Our target was the phosphocarrier protein HPr, a small protein that relays phosphoryl groups in bacterial sugar uptake. The site was a patch of helix surface together with its neighbouring loops and strands.

Target sequence: MVEKNITIANPSGLHTRPAKRIVDVARAFASEITFIKEGRDGSAKNLLKLMKLGITLGNTITVRCEGEDESAALESISAALASLSE

The starting binder, a nanobody: QVQLVESGGGSVQAGGSLRLSCVASGDISRFYSVGWFRQAPGKEREGVAALNIGIGTAYYADSVKGRFTVSLDNAKNTVYLQMNSLKPEDTALYYCAAFEYSEDDDDYKLRKTYWGQGTQVTVSA

Co-folded model of the target and the binder:
Amino acid sequence: MVEKNITIANPSGLHTRPAKRIVDVARAFASEITFIKEGRDGSAKNLLKLMKLGITLGNTITVRCEGEDESAALESISAALASLSE
Amino acid sequence: QVQLVESGGGSVQAGGSLRLSCVASGDISRFYSVGWFRQAPGKEREGVAALNIGIGTAYYADSVKGRFTVSLDNAKNTVYLQMNSLKPEDTALYYCAAFEYSEDDDDYKLRKTYWGQGTQVTVSA
């Protein structure tokens, strides 16, 4: 299991379009990928659960990955979050 | 039943290139994703690349980004891993794996993983 704290820097946070992009990245990996915000969590592979976390600009979340590709998953999700522009 | 067979491993000097192949006995386009993994002596197995088959997007571990490229040939039912600028640290047994997800679960939980037997890559200084 690996995890990392990430501060959301894109203006819209994880609204529908940014969230869908994150879901598409997450679904390429075998690992479980969980976003954690203030004691609530949701699978990064499920759009509705991810959006229900209410992640907005300036929020710090924990990204947790567990599985055979957990390090690659965490790296790719981190890069995808950093590349969000809207 | 799905069987995956890797090939293309071998010995190469640092800076060299190799192309690994993963041939599926079933229709590989039926899987949601295919991944490449490696296990070096004394280390845990790690993912190096993943391919989302449906949308055609590939993802890479930072340690191989820019050097490795994954691709799919549907006609040959084969996934490739092109490995360029190889380093001694890339020495490992390389596996491909195909992932079957439950479509009955909104969380896309992993139902089954199909593994190949592995192909050895050795990179000398």

Residues were numbered sequentially along each chain, without an antibody numbering scheme. Every structure and every change in binding was computed rather than measured. Each trial made one replacement in the best binder so far, which we will call the template.

In the first trial, giving the binder Y32D was predicted to make it bind far better. This CDR1 tyrosine had rested against the target's R27, whereas the aspartate only grazed it. A negative charge near an arginine may have helped, but no salt bridge appeared, so the contacts left the gain largely unexplained. Y32D entered the template.

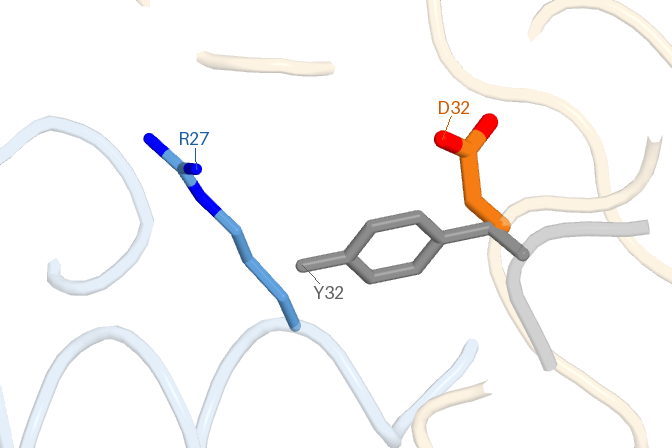
Y32D beside the target's R27, with the old side chain gray, the new one orange and target residues blue. Only one of the repeated predictions is pictured each time, with dashes for its possible hydrogen bonds; only those that persist from model to model count as bonds in the text.

Now, when it came to S33V, next door, predicted binding got far worse. The serine had sat against the target's A28, and with valine the binder could not be placed reliably. Perhaps there was too little room for a branched side chain.

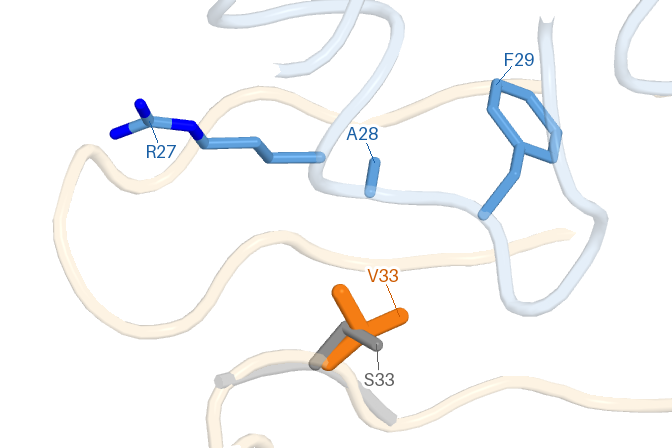
S33V laid onto the earlier design's pose, with the target's R27, A28 and F29.

The F99Y change, in CDR3, helped predicted binding greatly. Both rings lay against the target's A30, and a backbone hydrogen bond between the binder's G47 and the target's E68 was lost, so the contacts offered no clear reason for the gain. The template now carried Y32D/F99Y.

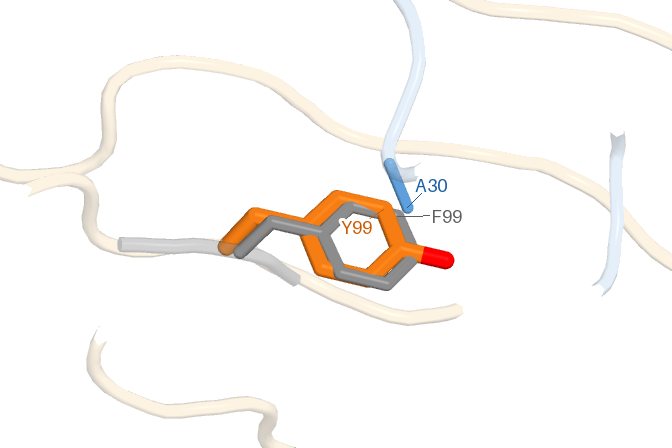
F99Y with the target's A30.

The S33L variant probably bound far less strongly. Where serine had fitted against the target's A28, leucine left no trustworthy model of the complex, again suggesting a tight space.

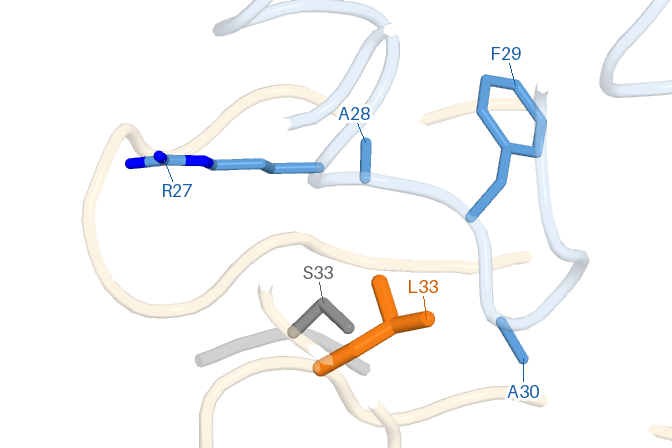
S33L with the target's R27, A28, F29 and A30.

Were the binder to take on Y101F, the calculation said, binding would improve. This CDR3 tyrosine had hydrogen-bonded to the backbone of the target's F29 and A30. Phenylalanine, lacking the hydroxyl, leaned on the target's R27 instead, while the binder's S33 gained a hydrogen bond to the backbone of the target's A28. The new arrangement apparently outweighed the lost bonds, and the template became Y32D/F99Y/Y101F.

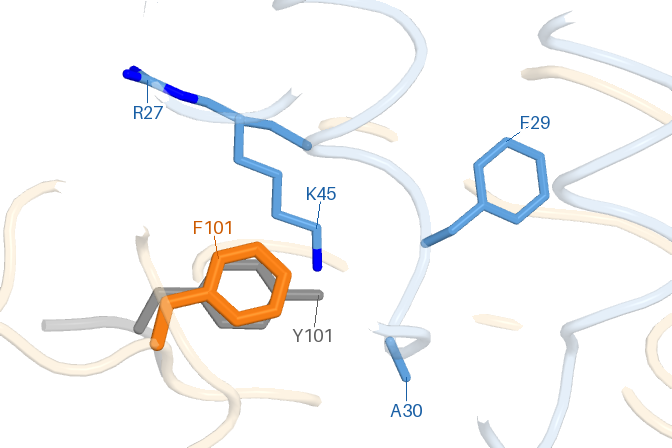
Y101F with the target's R27, F29, A30 and K45.

Given S33A, the binder was expected to bind about as well as the template. Alanine kept the contact with the target's A28 but gave up the hydrogen bond, and the binder's Y108 lost its bond to the target's R27. Small size thus seemed to matter more here than the hydroxyl. With nothing gained, serine stayed.

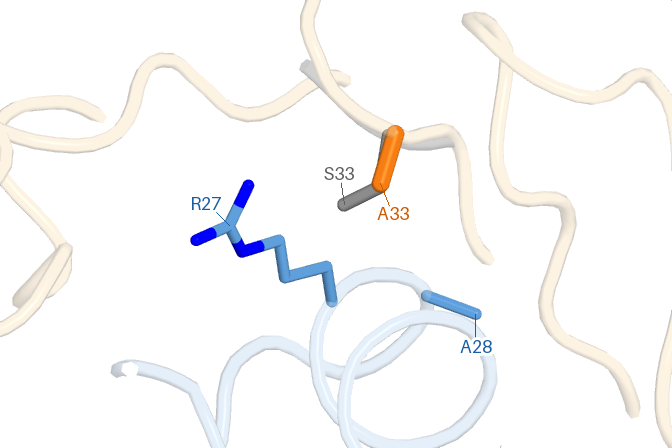
S33A with the target's R27 and A28.

As for Y59N, in CDR2, modelled binding fell sharply. The tyrosine had covered the target's V25, A28 and F29, and asparagine yielded no dependable pose. A short polar side chain was presumably a poor cover for that hydrophobic patch.

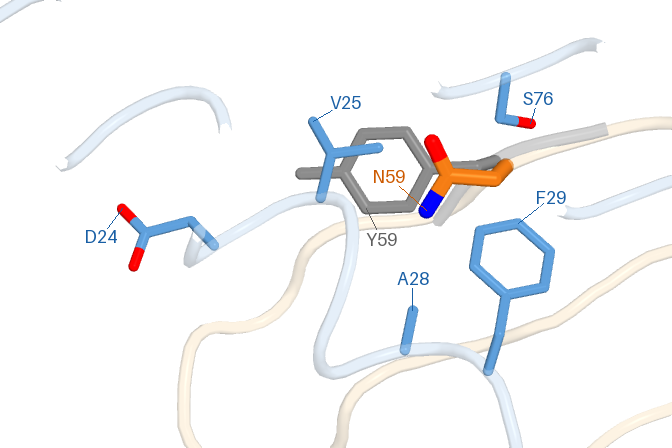
Y59N with the target's D24, V25, A28, F29 and S76.

The S33Y change hurt predicted binding badly. Serine's close fit and hydrogen bond at the target's A28 gave way to an uncertain placement of the whole binder, as one might expect from a large ring in a cramped spot.

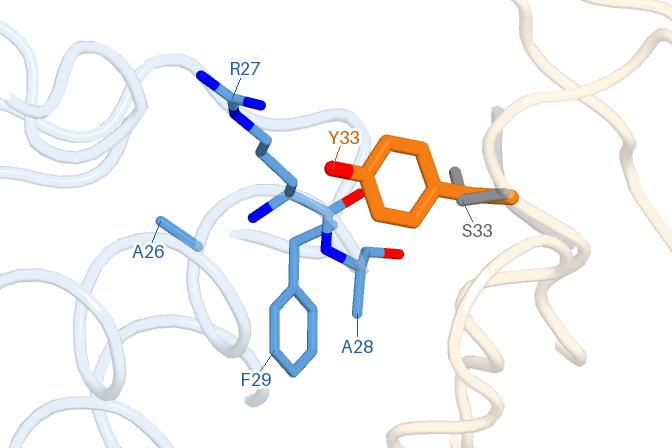
S33Y laid onto the earlier design's pose, with the target's A26, R27, A28 and F29.

The Y59R variant was predicted to bind much less strongly, and its position on the target was left in doubt. Arginine had the length, but it offered a flexible, charged side chain where a flat ring had met the target's V25, A28 and F29.

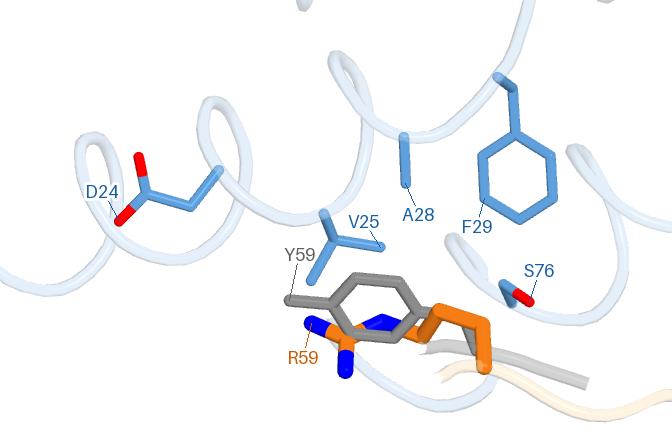
Y59R with the target's D24, V25, A28, F29 and S76.

With Y59S, the computed result was a large loss of binding. No credible pose emerged. Serine kept a hydroxyl, but probably had far too little surface to stand in for the ring on those same three target residues.

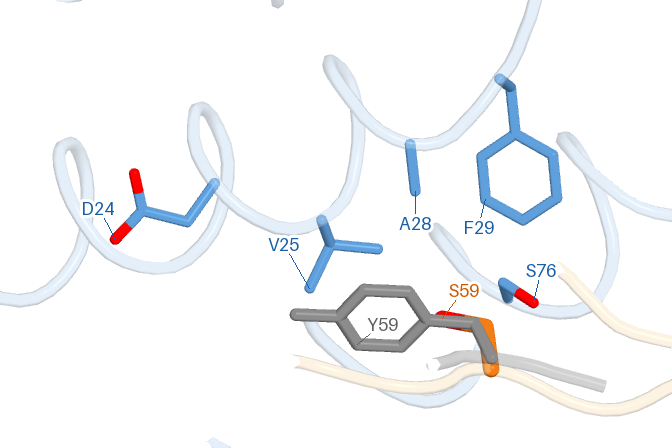
Y59S with the target's D24, V25, A28, F29 and S76.

If given N52I, the binder was likely to bind far worse, according to the model. This CDR2 asparagine had touched the target's A28 and hydrogen-bonded to the backbone of the target's D24. Isoleucine produced no settled complex, perhaps because its branched side chain could match neither that fit nor that bond.

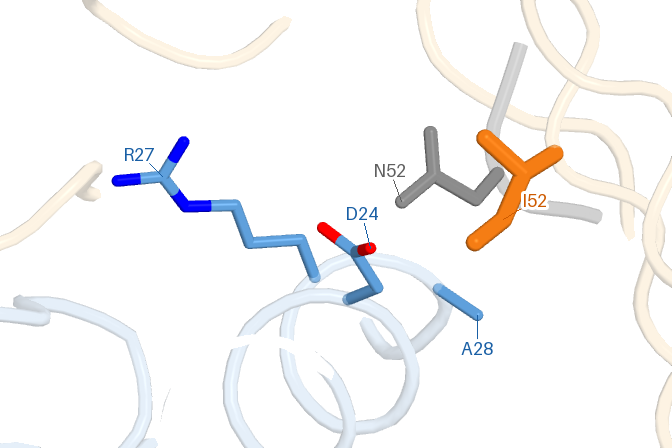
N52I with the target's D24, R27 and A28.

Turning to Y108F, in CDR3, predicted binding stayed about where it was. The hydrogen bond to the target's R27 went, but the ring still lay against both R27 and K45. The hydroxyl therefore seemed dispensable, though the template kept its tyrosine.

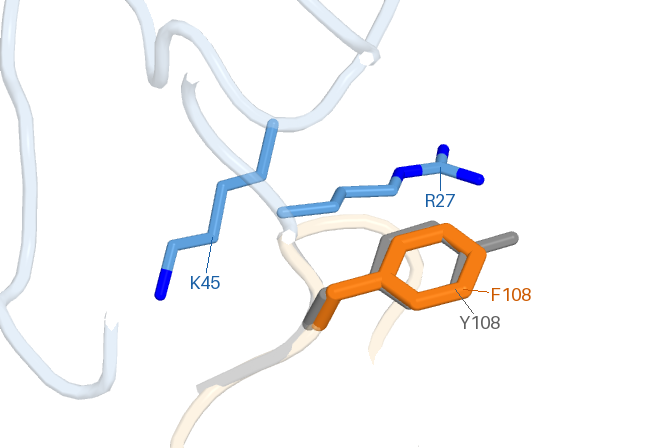
Y108F with the target's R27 and K45.

The L110A change hurt computed binding. This CDR3 leucine had only brushed the target's A30 and E32, and alanine made no lasting contact. Elsewhere, the binder's S33 lost its hydrogen bond, the binder's D106 took over from D107 in lying against the target's K49, and the binder's Y108 met the target's N46. The leucine may have been helping to hold the loop in shape.

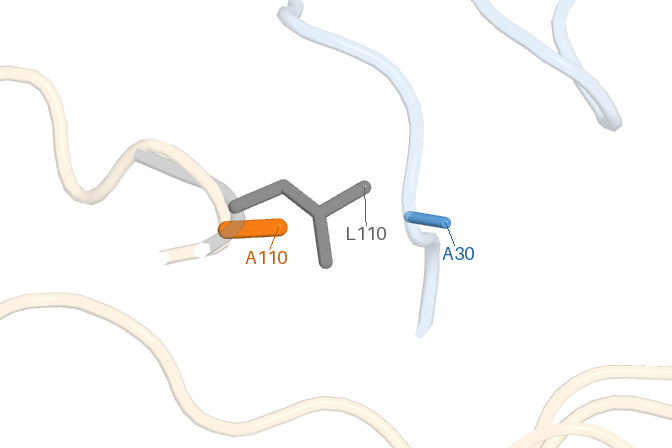
L110A with the target's A30.

The I55F variant, in CDR2, probably bound far less strongly. Like isoleucine, the ring rested on the target's D24, and the binder's N52, T57 and Y59 even gained hydrogen bonds to that aspartate. These contacts did not explain the loss, although the larger ring may have strained the local fit. Extra hydrogen bonds were evidently no guarantee of a better prediction.

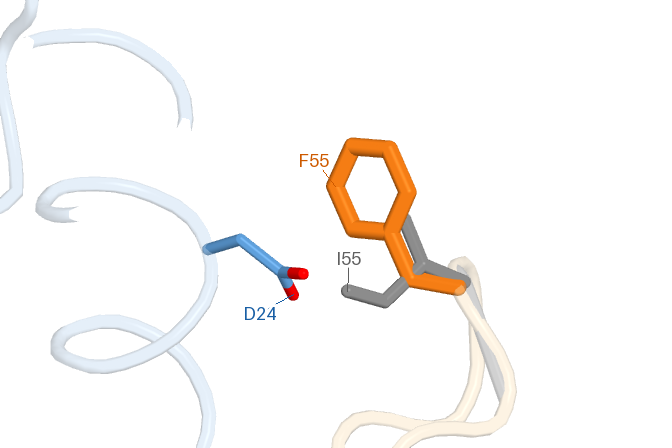
I55F with the target's D24.

Were the binder to adopt L51I, there would be little change in predicted binding. Either isomer made only glancing contact with the target's A28, which may be why the swap was tolerated. A salt bridge formed between the binder's K109 and the target's E32 without apparent benefit, and the template stood.

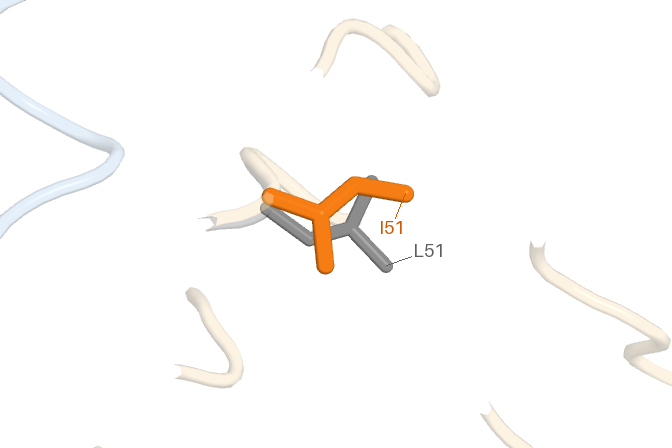
L51I, with no target residue close enough to be drawn.

Given Y59L, the binder was expected to bind far worse. Leucine still reached the target's V25 and F29 and added S76, but it lost A28. Hydrophobic character alone appeared insufficient, and all the replacements here pointed to a need for tyrosine's broad ring.

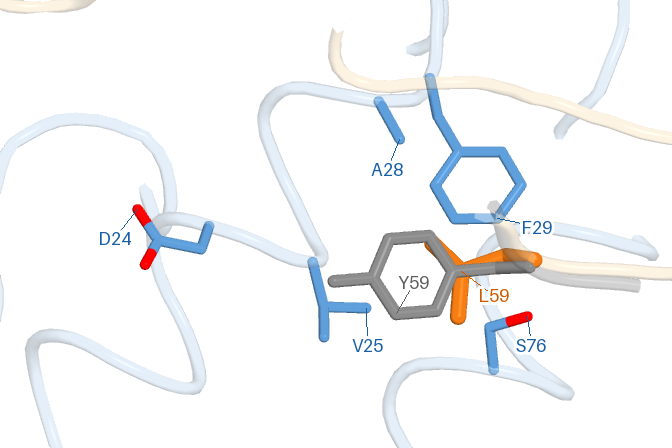
Y59L with the target's D24, V25, A28, F29 and S76.

When it came to N52S, modelled binding got worse. Serine lost the hydrogen bond to the backbone of the target's D24 and scarcely reached A28. Taken with isoleucine, this suggested that the position needed both asparagine's reach and its polar tip.

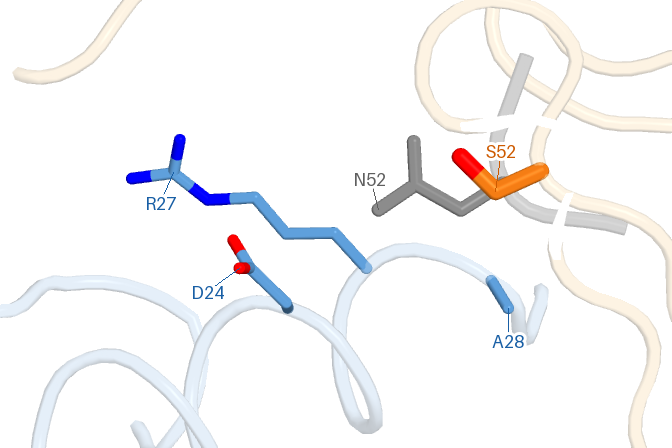
N52S with the target's D24, R27 and A28.

The best design overall was Y32D/F99Y/Y101F, with a confidently modelled interface and far better predicted binding than the start.

Its sequence: QVQLVESGGGSVQAGGSLRLSCVASGDISRFDSVGWFRQAPGKEREGVAALNIGIGTAYYADSVKGRFTVSLDNAKNTVYLQMNSLKPEDTALYYCAAYEFSEDDDDYKLRKTYWGQGTQVTVSA

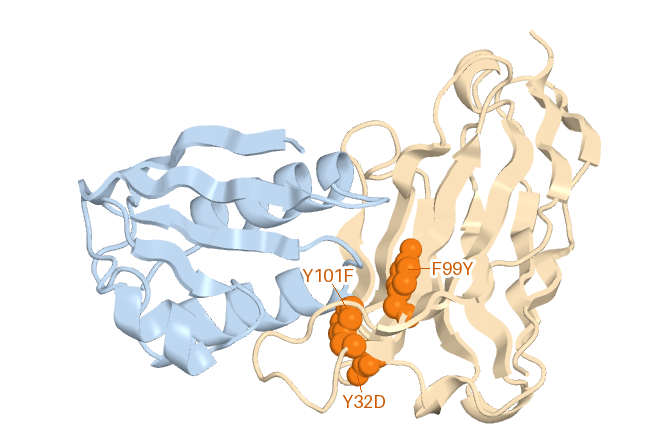
The final complex, with the target pale blue, the binder pale orange and the side chains of Y32D/F99Y/Y101F as orange spheres.

So what did this target want from a binder? The predictions favored a close fit around the target's D24 to A30. On the binder, that meant tyrosine at 59 to cover the hydrophobic patch, a small serine or alanine at 33, and asparagine at 52 to reach the target's backbone. Near the target's R27, they favored aspartate at binder position 32 and phenylalanine at 101, with either tyrosine or phenylalanine at 108. Beside the target's A30, they preferred tyrosine at 99 and leucine at 110.

Around this centre, the binder's R45 and D107 formed salt bridges with the target's E68 and K49, and the binder's F37 and W115 also met E68, though none of these positions was varied. The predictions argued against added bulk at binder positions 33 and 55, giving up the ring at 59 or the amide at 52, trimming 110, and judging a replacement by its hydrogen bonds alone.